Nanobody variants against a DUF309 domain-containing protein

Target, a DUF309 domain-containing protein from Planctomycetota: MIVERDARRRHPLKIAINWPPCIDRLKRRVQIVTEEFPEQYREGLRLFNDEEFFECHEVLEELWSETVGADRKFLQGLIQAAVALFHFGNENFGGAKKLYLSAHKNLDLFGDEFMGIQLSLFLLDFRQCFQELLDNTEAYPTTVGIRDELVPKIRYVSEGQRS

Starting nanobody, numbered sequentially along the chain: EVQLVESGGGLVQPGGSLTLSCAASGFTFSDAVMAWYRQAPGKKRELVAYITSNGRTKYMKSVKGRFTISRDNAKNSVYLQMNSLRAEDTAVYYCAAMGLNTPTLYWGQGTLVTVSS

Structure prediction before any mutation:
């Protein structure tokens, strides 16, 4: 069956402001509010924070397929993080661990804030969530499972809000 | 290399039942998440249901209680039992798989379900 390829919805992220993490960027934080990002990106982040990780990956993968350059690699990292959490919550520990490592490999390339999110804070929470799984190298883990209180949330960058 | 082949689509009256099947090959089926999507004419493709490797399921609200997803790892197959069918269930139904260690979705060719008097 033909998959829809609506070329009318060009890669808005390609046109969107690509702000490097420098001091001058901080002076313009007000101008990079989340409404400048494509609807798929905003919806993907909402789904992530609602812990709808399978749906999150679907929406972000659609955007990823239309994205080039550095933003594509960032989206790949977010998609991998969502799927890692999905697998962890469903006790597919091998897939969870592999995708966790892949997500970090991609997302560690970016600074503390990227594409409107507090990325370094997310990555700290993401690691804390996976730490028990990462420490377990046995084929049959004893009491490993995702801990609801450690599931990371993505926080948006907003004017005057820093952590 | 990954192949997903749907079958079981057809014409059915409102209130009727239909079972869709999807035979899979080219990957380790027992580790995969399997899903059914549907696309009505002129509409975006939407998730209907998924089933994880350990049998956990999720359904879209409009089909919950009427549709049942199941899997048979010995036959590398996933099924969608559709009961109490309605006209709005008319769509091409796609089998999908999420790859083992990658978020890539693989798709079948689709099977048409028409609910009509």
């Amino acid at each position: 069956m033909i998959v829809e390829r609506d070329a009318r919805r060009r890669h808005p992220l390609k046109i969107a402001i690509n702000w490097p993490p420098c001091i001058d960027r901080l002076k313009r934080r007000v101008q990079i509010v989340t409404e400048e990002f494509p609807e798929q990106y905003r919806e993907g982040l909402r789904l992530f924070n609602d812990e709808e990780f399978f749906e999150c990956h679907e929406v972000l993968e659609e955007l990823w397929s239309e994205t080039v350059g550095a933003d594509r690699k960032f989206l790949q990292g977010l998609i991998q993080a969502a799927v890692a959490l999905f697998h962890f919550g469903n006790e597919n520990f091998g897939g969870a661990k592999k995708l966790y490592l892949s997500a970090h490999k991609n997302l560690d390339l970016f600074g503390d804030e990227f594409m409107g999110i507090q990325l370094s804070l997310f990555l700290l929470d993401f690691r804390q969530c996976f730490q028990e799984l990462l420490d377990n190298t046995e084929a049959y883990p004893t009491t490993v499972g995702i801990r609801d209180e450690l599931v990371p949330k993505i926080r948006y960058v907003s004017e005057g809000q820093r952590s | 290399e990954v192949q997903l082949v749907e079958s079981g689509g057809g014409l059915v009256q409102p209130g009727g039942s239909l079972t869709l099947s999807c035979a899979a090959s080219g990957f380790t089926f027992s580790d995969a998440v399997m899903a059914w999507y549907r696309q009505a004419p002129g509409k975006k493709r939407e998730l209907v249901a998924y089933i994880t490797s350990n049998g956990r399921t999720k359904y879209m609200k409009s089909v919950k209680g009427r549709f049942t997803i199941s899997r048979d790892n010995a036959k590398n197959s996933v099924y969608l039992q559709m009961n109490s069918l309605r006209a709005e269930d008319t769509a091409v139904y796609y089998c999908a798989a999420m790859g083992l260690n990658t978020p890539t979705l693989y798709w079948g060719q689709g099977t048409l379900v028409t609910v009509s008097s």

All structures and binding effects described here were computed, not measured.

1. The first step changed M to L at position 98, in CDR3, and the variant was expected to be a weaker binder than the starting design, which remained the template. Methionine had lain against target F54, H57, V83 and F86. The variant could not be placed reliably, but a shorter, branched leucine may fit this largely hydrophobic patch less well.

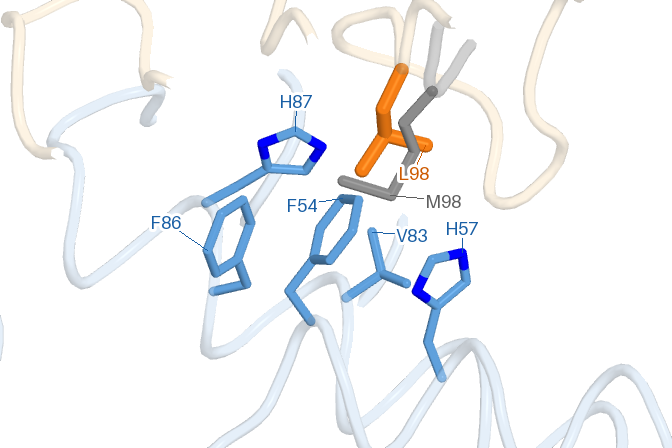
M to L at position 98, with the old side chain gray, the new one orange, and target F54, H57, V83, F86 and H87 blue. Throughout, dashed lines are the polar contacts of just the one model drawn; the text counts only contacts that most of the models share.

2. Mutating V to W at position 33 (CDR1) and K to Q at position 58 (CDR2) was expected to give a much weaker binder. Valine had touched target F86, and lysine had formed salt bridges with target E52 and E55. The new binding geometry was uncertain, and either added bulk or lost charge could have been responsible.

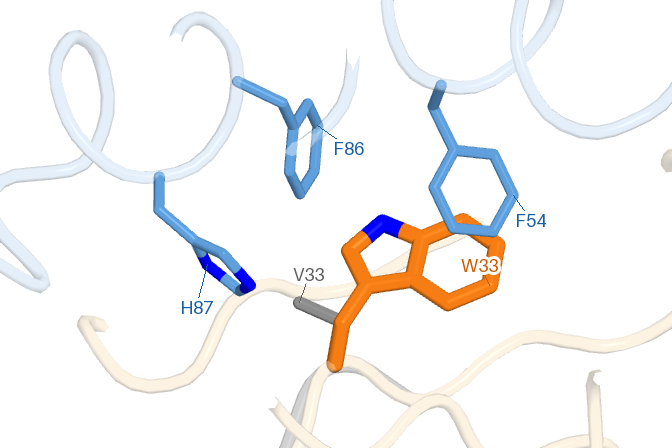
V to W at position 33, overlaid on the template's pose, with target F54, F86 and H87.

3. With T to R at position 102 and L to N at position 105, both in CDR3, the prediction was a weaker binder. Threonine had only grazed target L99, while leucine had rested against target H57. No dependable pose emerged to show which mutation mattered.

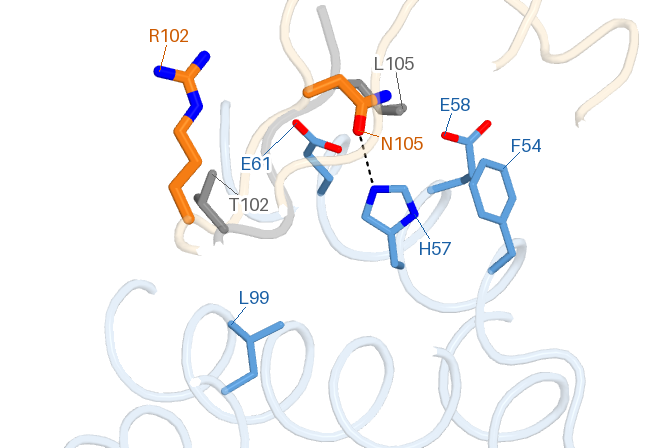
T to R at position 102 and L to N at position 105, with target F54, H57, E58, E61 and L99.

4. The variant with Y to P at position 50, in CDR2, was expected to be a far weaker binder. Tyrosine had covered target F54 and F86. The new arrangement was unresolved, but proline probably lacked the reach to replace it and may have distorted the strand.

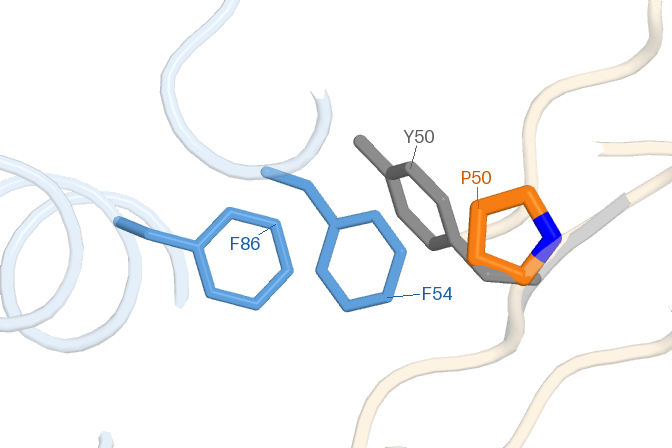
Y to P at position 50, overlaid on the template's pose, with target F54 and F86.

5. This step combined R to Y at position 56 (CDR2) with M to Y at position 98, and a much weaker binder was expected. Arginine had hydrogen-bonded to the backbone of target G89, touched target N90 and paired with target E91. With no trustworthy pose, losing that charge and crowding a rigid ring into methionine's site both remained plausible causes.

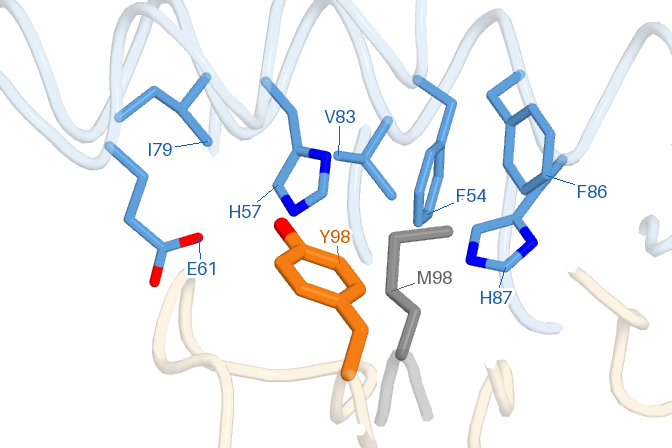
M to Y at position 98, with target F54, H57, E61, I79, V83, F86 and H87.

6. On its own, V to Y at position 33 was expected to make a much weaker binder. The variant had no reliable placement. Together with step 2, this suggested that the space valine occupied beside target F86 was too tight for an aromatic ring.

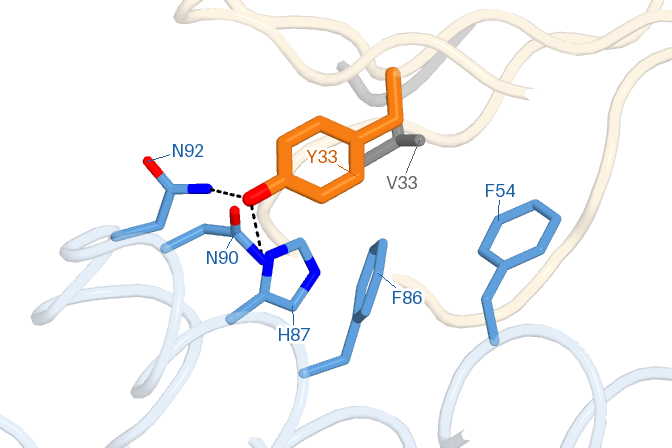
V to Y at position 33, with target F54, F86, H87, N90 and N92.

7. After N to Y at position 101, in CDR3, the design was expected to be a much stronger binder, and it became the template. Asparagine had touched only target K98, whereas tyrosine also reached target G95. Glycine leaves a helix surface exposed, which likely suited a flat ring. Binder L100 also gained packing and a backbone hydrogen bond with target H87.

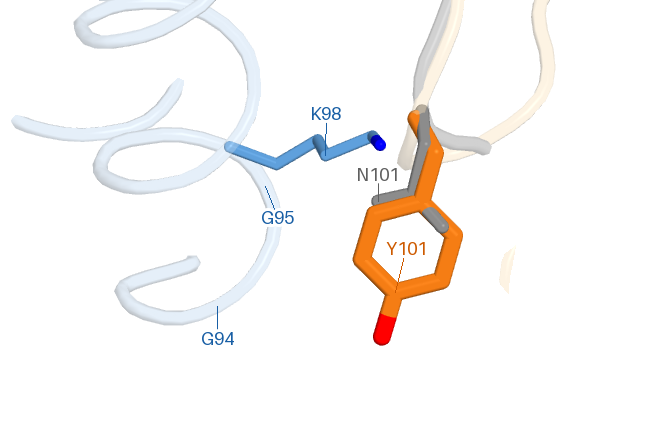
N to Y at position 101, with target G94, G95 and K98.

8. Pairing N to Y at position 54 (CDR2) with K to R at position 58 gave what was expected to be a far weaker binder. Arginine kept the salt bridges to target E52 and E55. Tyrosine traded asparagine's hydrogen bond to the backbone of target N90 for contact with target N92. That trade seemed the likelier cause, although neither mutation was tested alone.

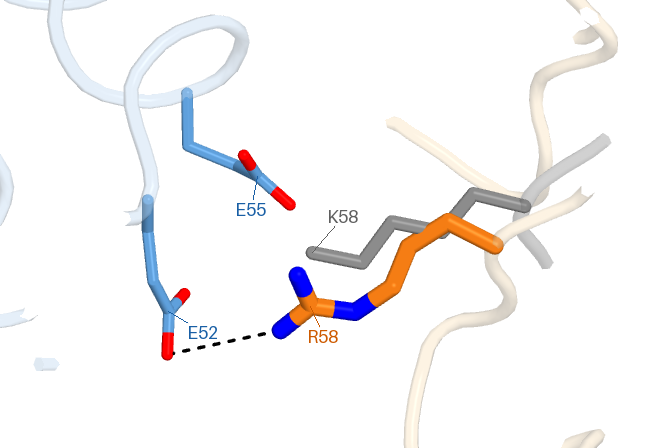
K to R at position 58, with target E52 and E55.

9. The mutations Y to W at position 50 and L to Q at position 100 (CDR3) were expected to yield a stronger binder, and both entered the template. Tryptophan met target F54 and F86, as tyrosine had. Glutamine kept the backbone hydrogen bond to target H87 but lost leucine's packing against target H87, N92 and G95. The broader ring or the more polar loop residue may have helped, but the contacts did not settle it.

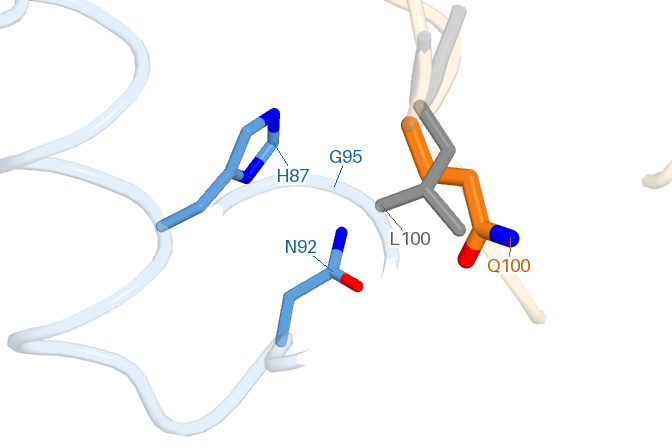
L to Q at position 100, with target H87, N92 and G95.

10. For W to Y at position 50 with Q to V at position 100, the expectation was a weaker binder. Tyrosine still met target F54 and F86, and valine kept the backbone bond while touching target H87 and N92. Binder G99 and Y101 gained backbone hydrogen bonds, but binder R56 lost its contacts with target N90 and E91, and binder L47 left target E55. The losses, which included a salt bridge, may have outweighed the gains.

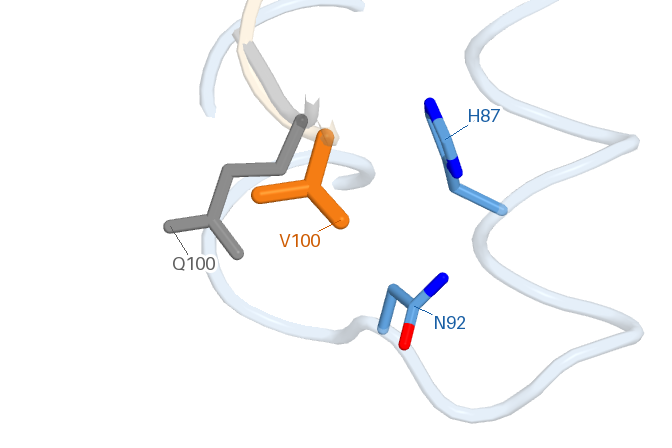
Q to V at position 100, with target H87 and N92.

11. Changing R to L at position 56 and P to D at position 103 (CDR3) was expected to produce a much weaker binder. Leucine held none of arginine's contacts with target G89, N90 and E91, and binder N54 lost its bond to that loop. Aspartate gave up proline's backbone bond to target H57 and contact with target I79, lying instead against target V83 and L99. Both releasing the loop and placing a charge among hydrophobic residues could have been costly.

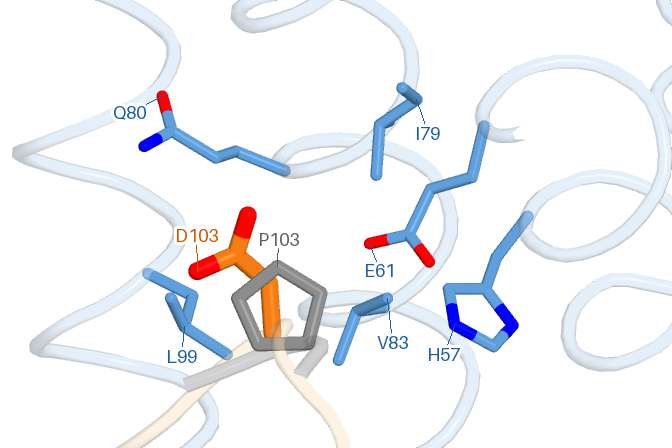
P to D at position 103, with target H57, E61, I79, Q80, V83 and L99.

12. With only P to Q at position 103, the design was expected to be a weaker binder. Glutamine kept the backbone bond to target H57, hydrogen-bonded to target Q80 and touched target V83 instead of I79. Binder T52 and M98, however, both lost contact with target F86, suggesting that compact, rigid proline helped seat the wider interface.

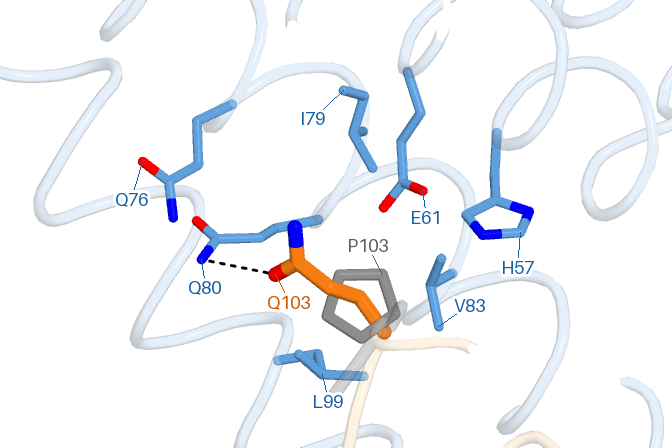
P to Q at position 103, with target H57, E61, Q76, I79, Q80, V83 and L99.

13. Next came Q to H at position 100 and P to H at position 103, predicted to give a far weaker binder. Binder H100 touched target N92 and G95 but lacked the backbone bond to target H87. Binder H103 kept the bond to target H57, added one to target E61 and reached target W64, Q76, I79 and Q80. Binder M98 again lost target F86, so the extra contacts may have come at the expense of central packing.

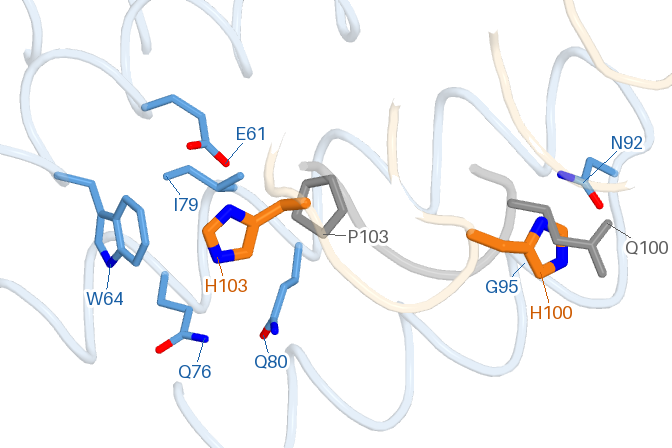
Q to H at position 100 and P to H at position 103, with target E61, W64, Q76, I79, Q80, N92 and G95.

14. The mutation T to N at position 102 was expected to make a stronger binder and was carried into the template. Threonine had barely reached target L99, and asparagine made no persistent contact, so the effect was probably indirect, through loop shape. Binder P103 now met target L99, and the backbones of binder T104 and L105 hydrogen-bonded to target E61. Meanwhile binder R56 lost its bond to target G89, and binder K58 its salt bridge to target E55.

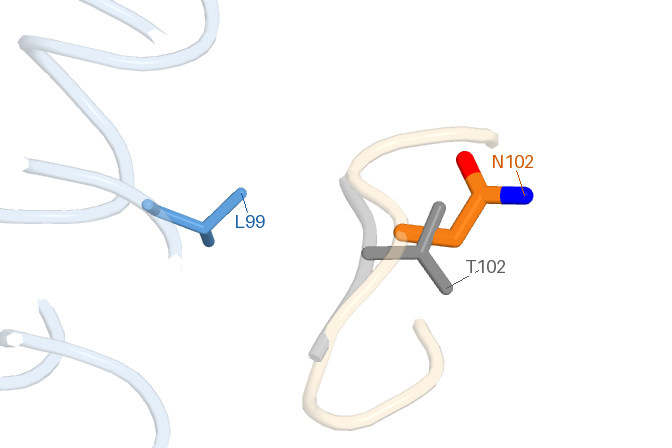
T to N at position 102, with target L99.

15. Following W to R at position 50, the variant was expected to bind about as well as the template, which was kept. Arginine still lay against target F54 and F86 and added a salt bridge to target E55, though it no longer touched target N90. Polar contacts appeared elsewhere, while binder V33 and A35 lost their hydrophobic ones. These changes apparently balanced out.

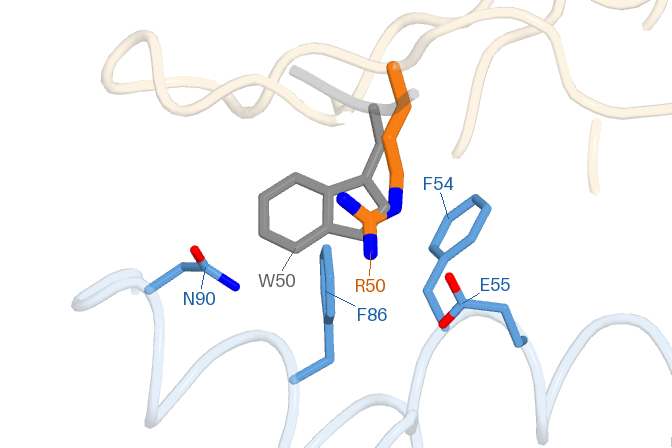
W to R at position 50, with target F54, E55, F86 and N90.

16. Mutating Y to F at position 101 left predicted binding about the same, and tyrosine stayed. Phenylalanine made the same contacts with target G95 and K98, implying that the ring mattered and the hydroxyl added little.

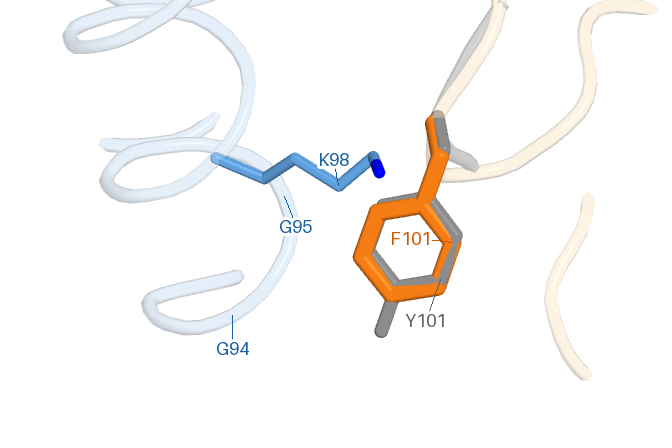
Y to F at position 101, with target G94, G95 and K98.

17. Together, A to V at position 35 (CDR1) and M to T at position 98 were expected to give a much weaker binder. Valine touched target F54, as alanine had. Threonine also kept target F54 but fell short of target H57, V83 and F86, and binder T104 lost its backbone bond to target E61.

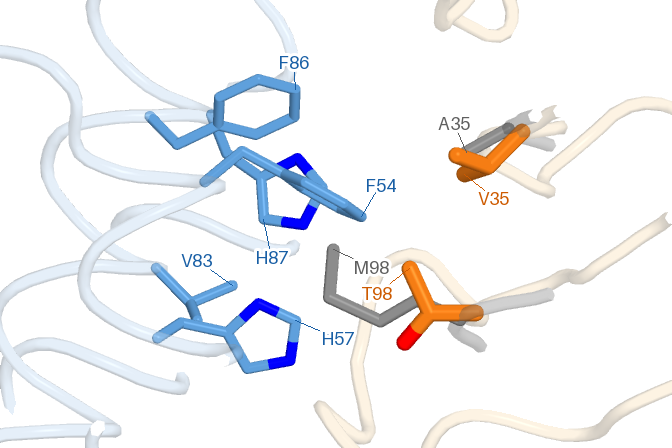
A to V at position 35 and M to T at position 98, with target F54, H57, V83, F86 and H87.

18. The variant carrying only M to T at position 98 was expected to be a much weaker binder. The same contacts disappeared, along with the hydrogen bond from binder Q100 to target N92. This mutation alone therefore sufficed for a large predicted loss, probably because short, polar threonine could not span the patch.

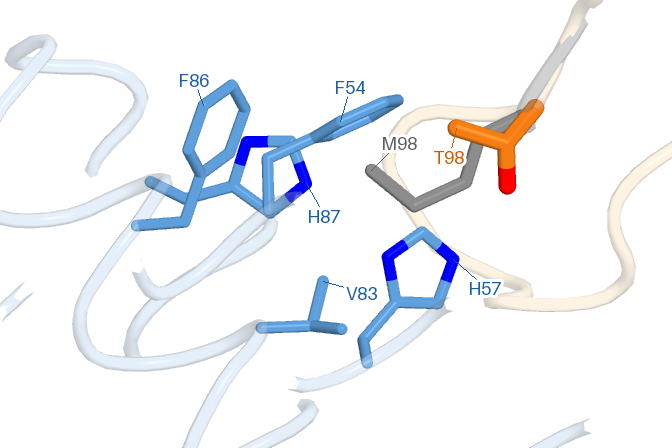
M to T at position 98, with target F54, H57, V83, F86 and H87.

The best design was the template from step 14, expected to be a much stronger binder than the start, with a confidently modelled interface. It carried Y to W at position 50, L to Q at position 100, N to Y at position 101 and T to N at position 102.

Final sequence: EVQLVESGGGLVQPGGSLTLSCAASGFTFSDAVMAWYRQAPGKKRELVAWITSNGRTKYMKSVKGRFTISRDNAKNSVYLQMNSLRAEDTAVYYCAAMGQYNPTLYWGQGTLVTVSS

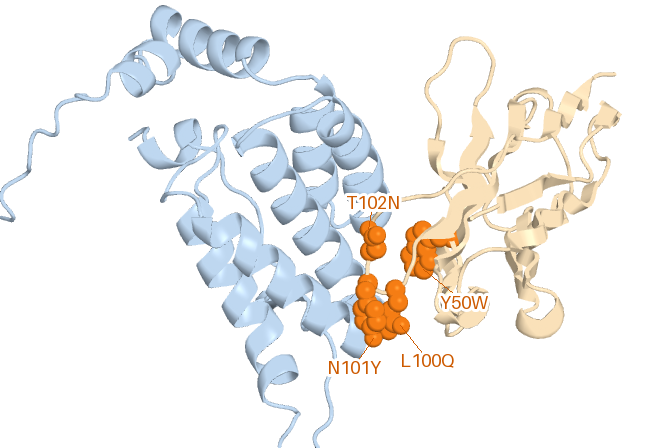
The final complex, with the target pale blue, the binder pale orange and side chains that differ from the start as orange spheres.

Overall, the predictions favored a binder that closely covered target F54, H57, V83 and F86. On the binder, that meant flexible methionine at 98, compact valine at 33 and a large side chain at 50, where arginine did about as well as tryptophan. In CDR3 they favored an aromatic ring at 101 against target G95 and K98, asparagine at 102, and proline at 103 beside target I79, V83 and L99, with the loop's backbone bonding to target H57, E61 and H87. At the rim, binder N54 bonded to the backbone of target N90, and binder R45, R56 and K58 paired with target glutamates, though none of these positions was tested alone. The predictions argued against leucine or threonine at 98, aromatic bulk at 33, proline at 50 and polar replacements at 103, even ones that added hydrogen bonds.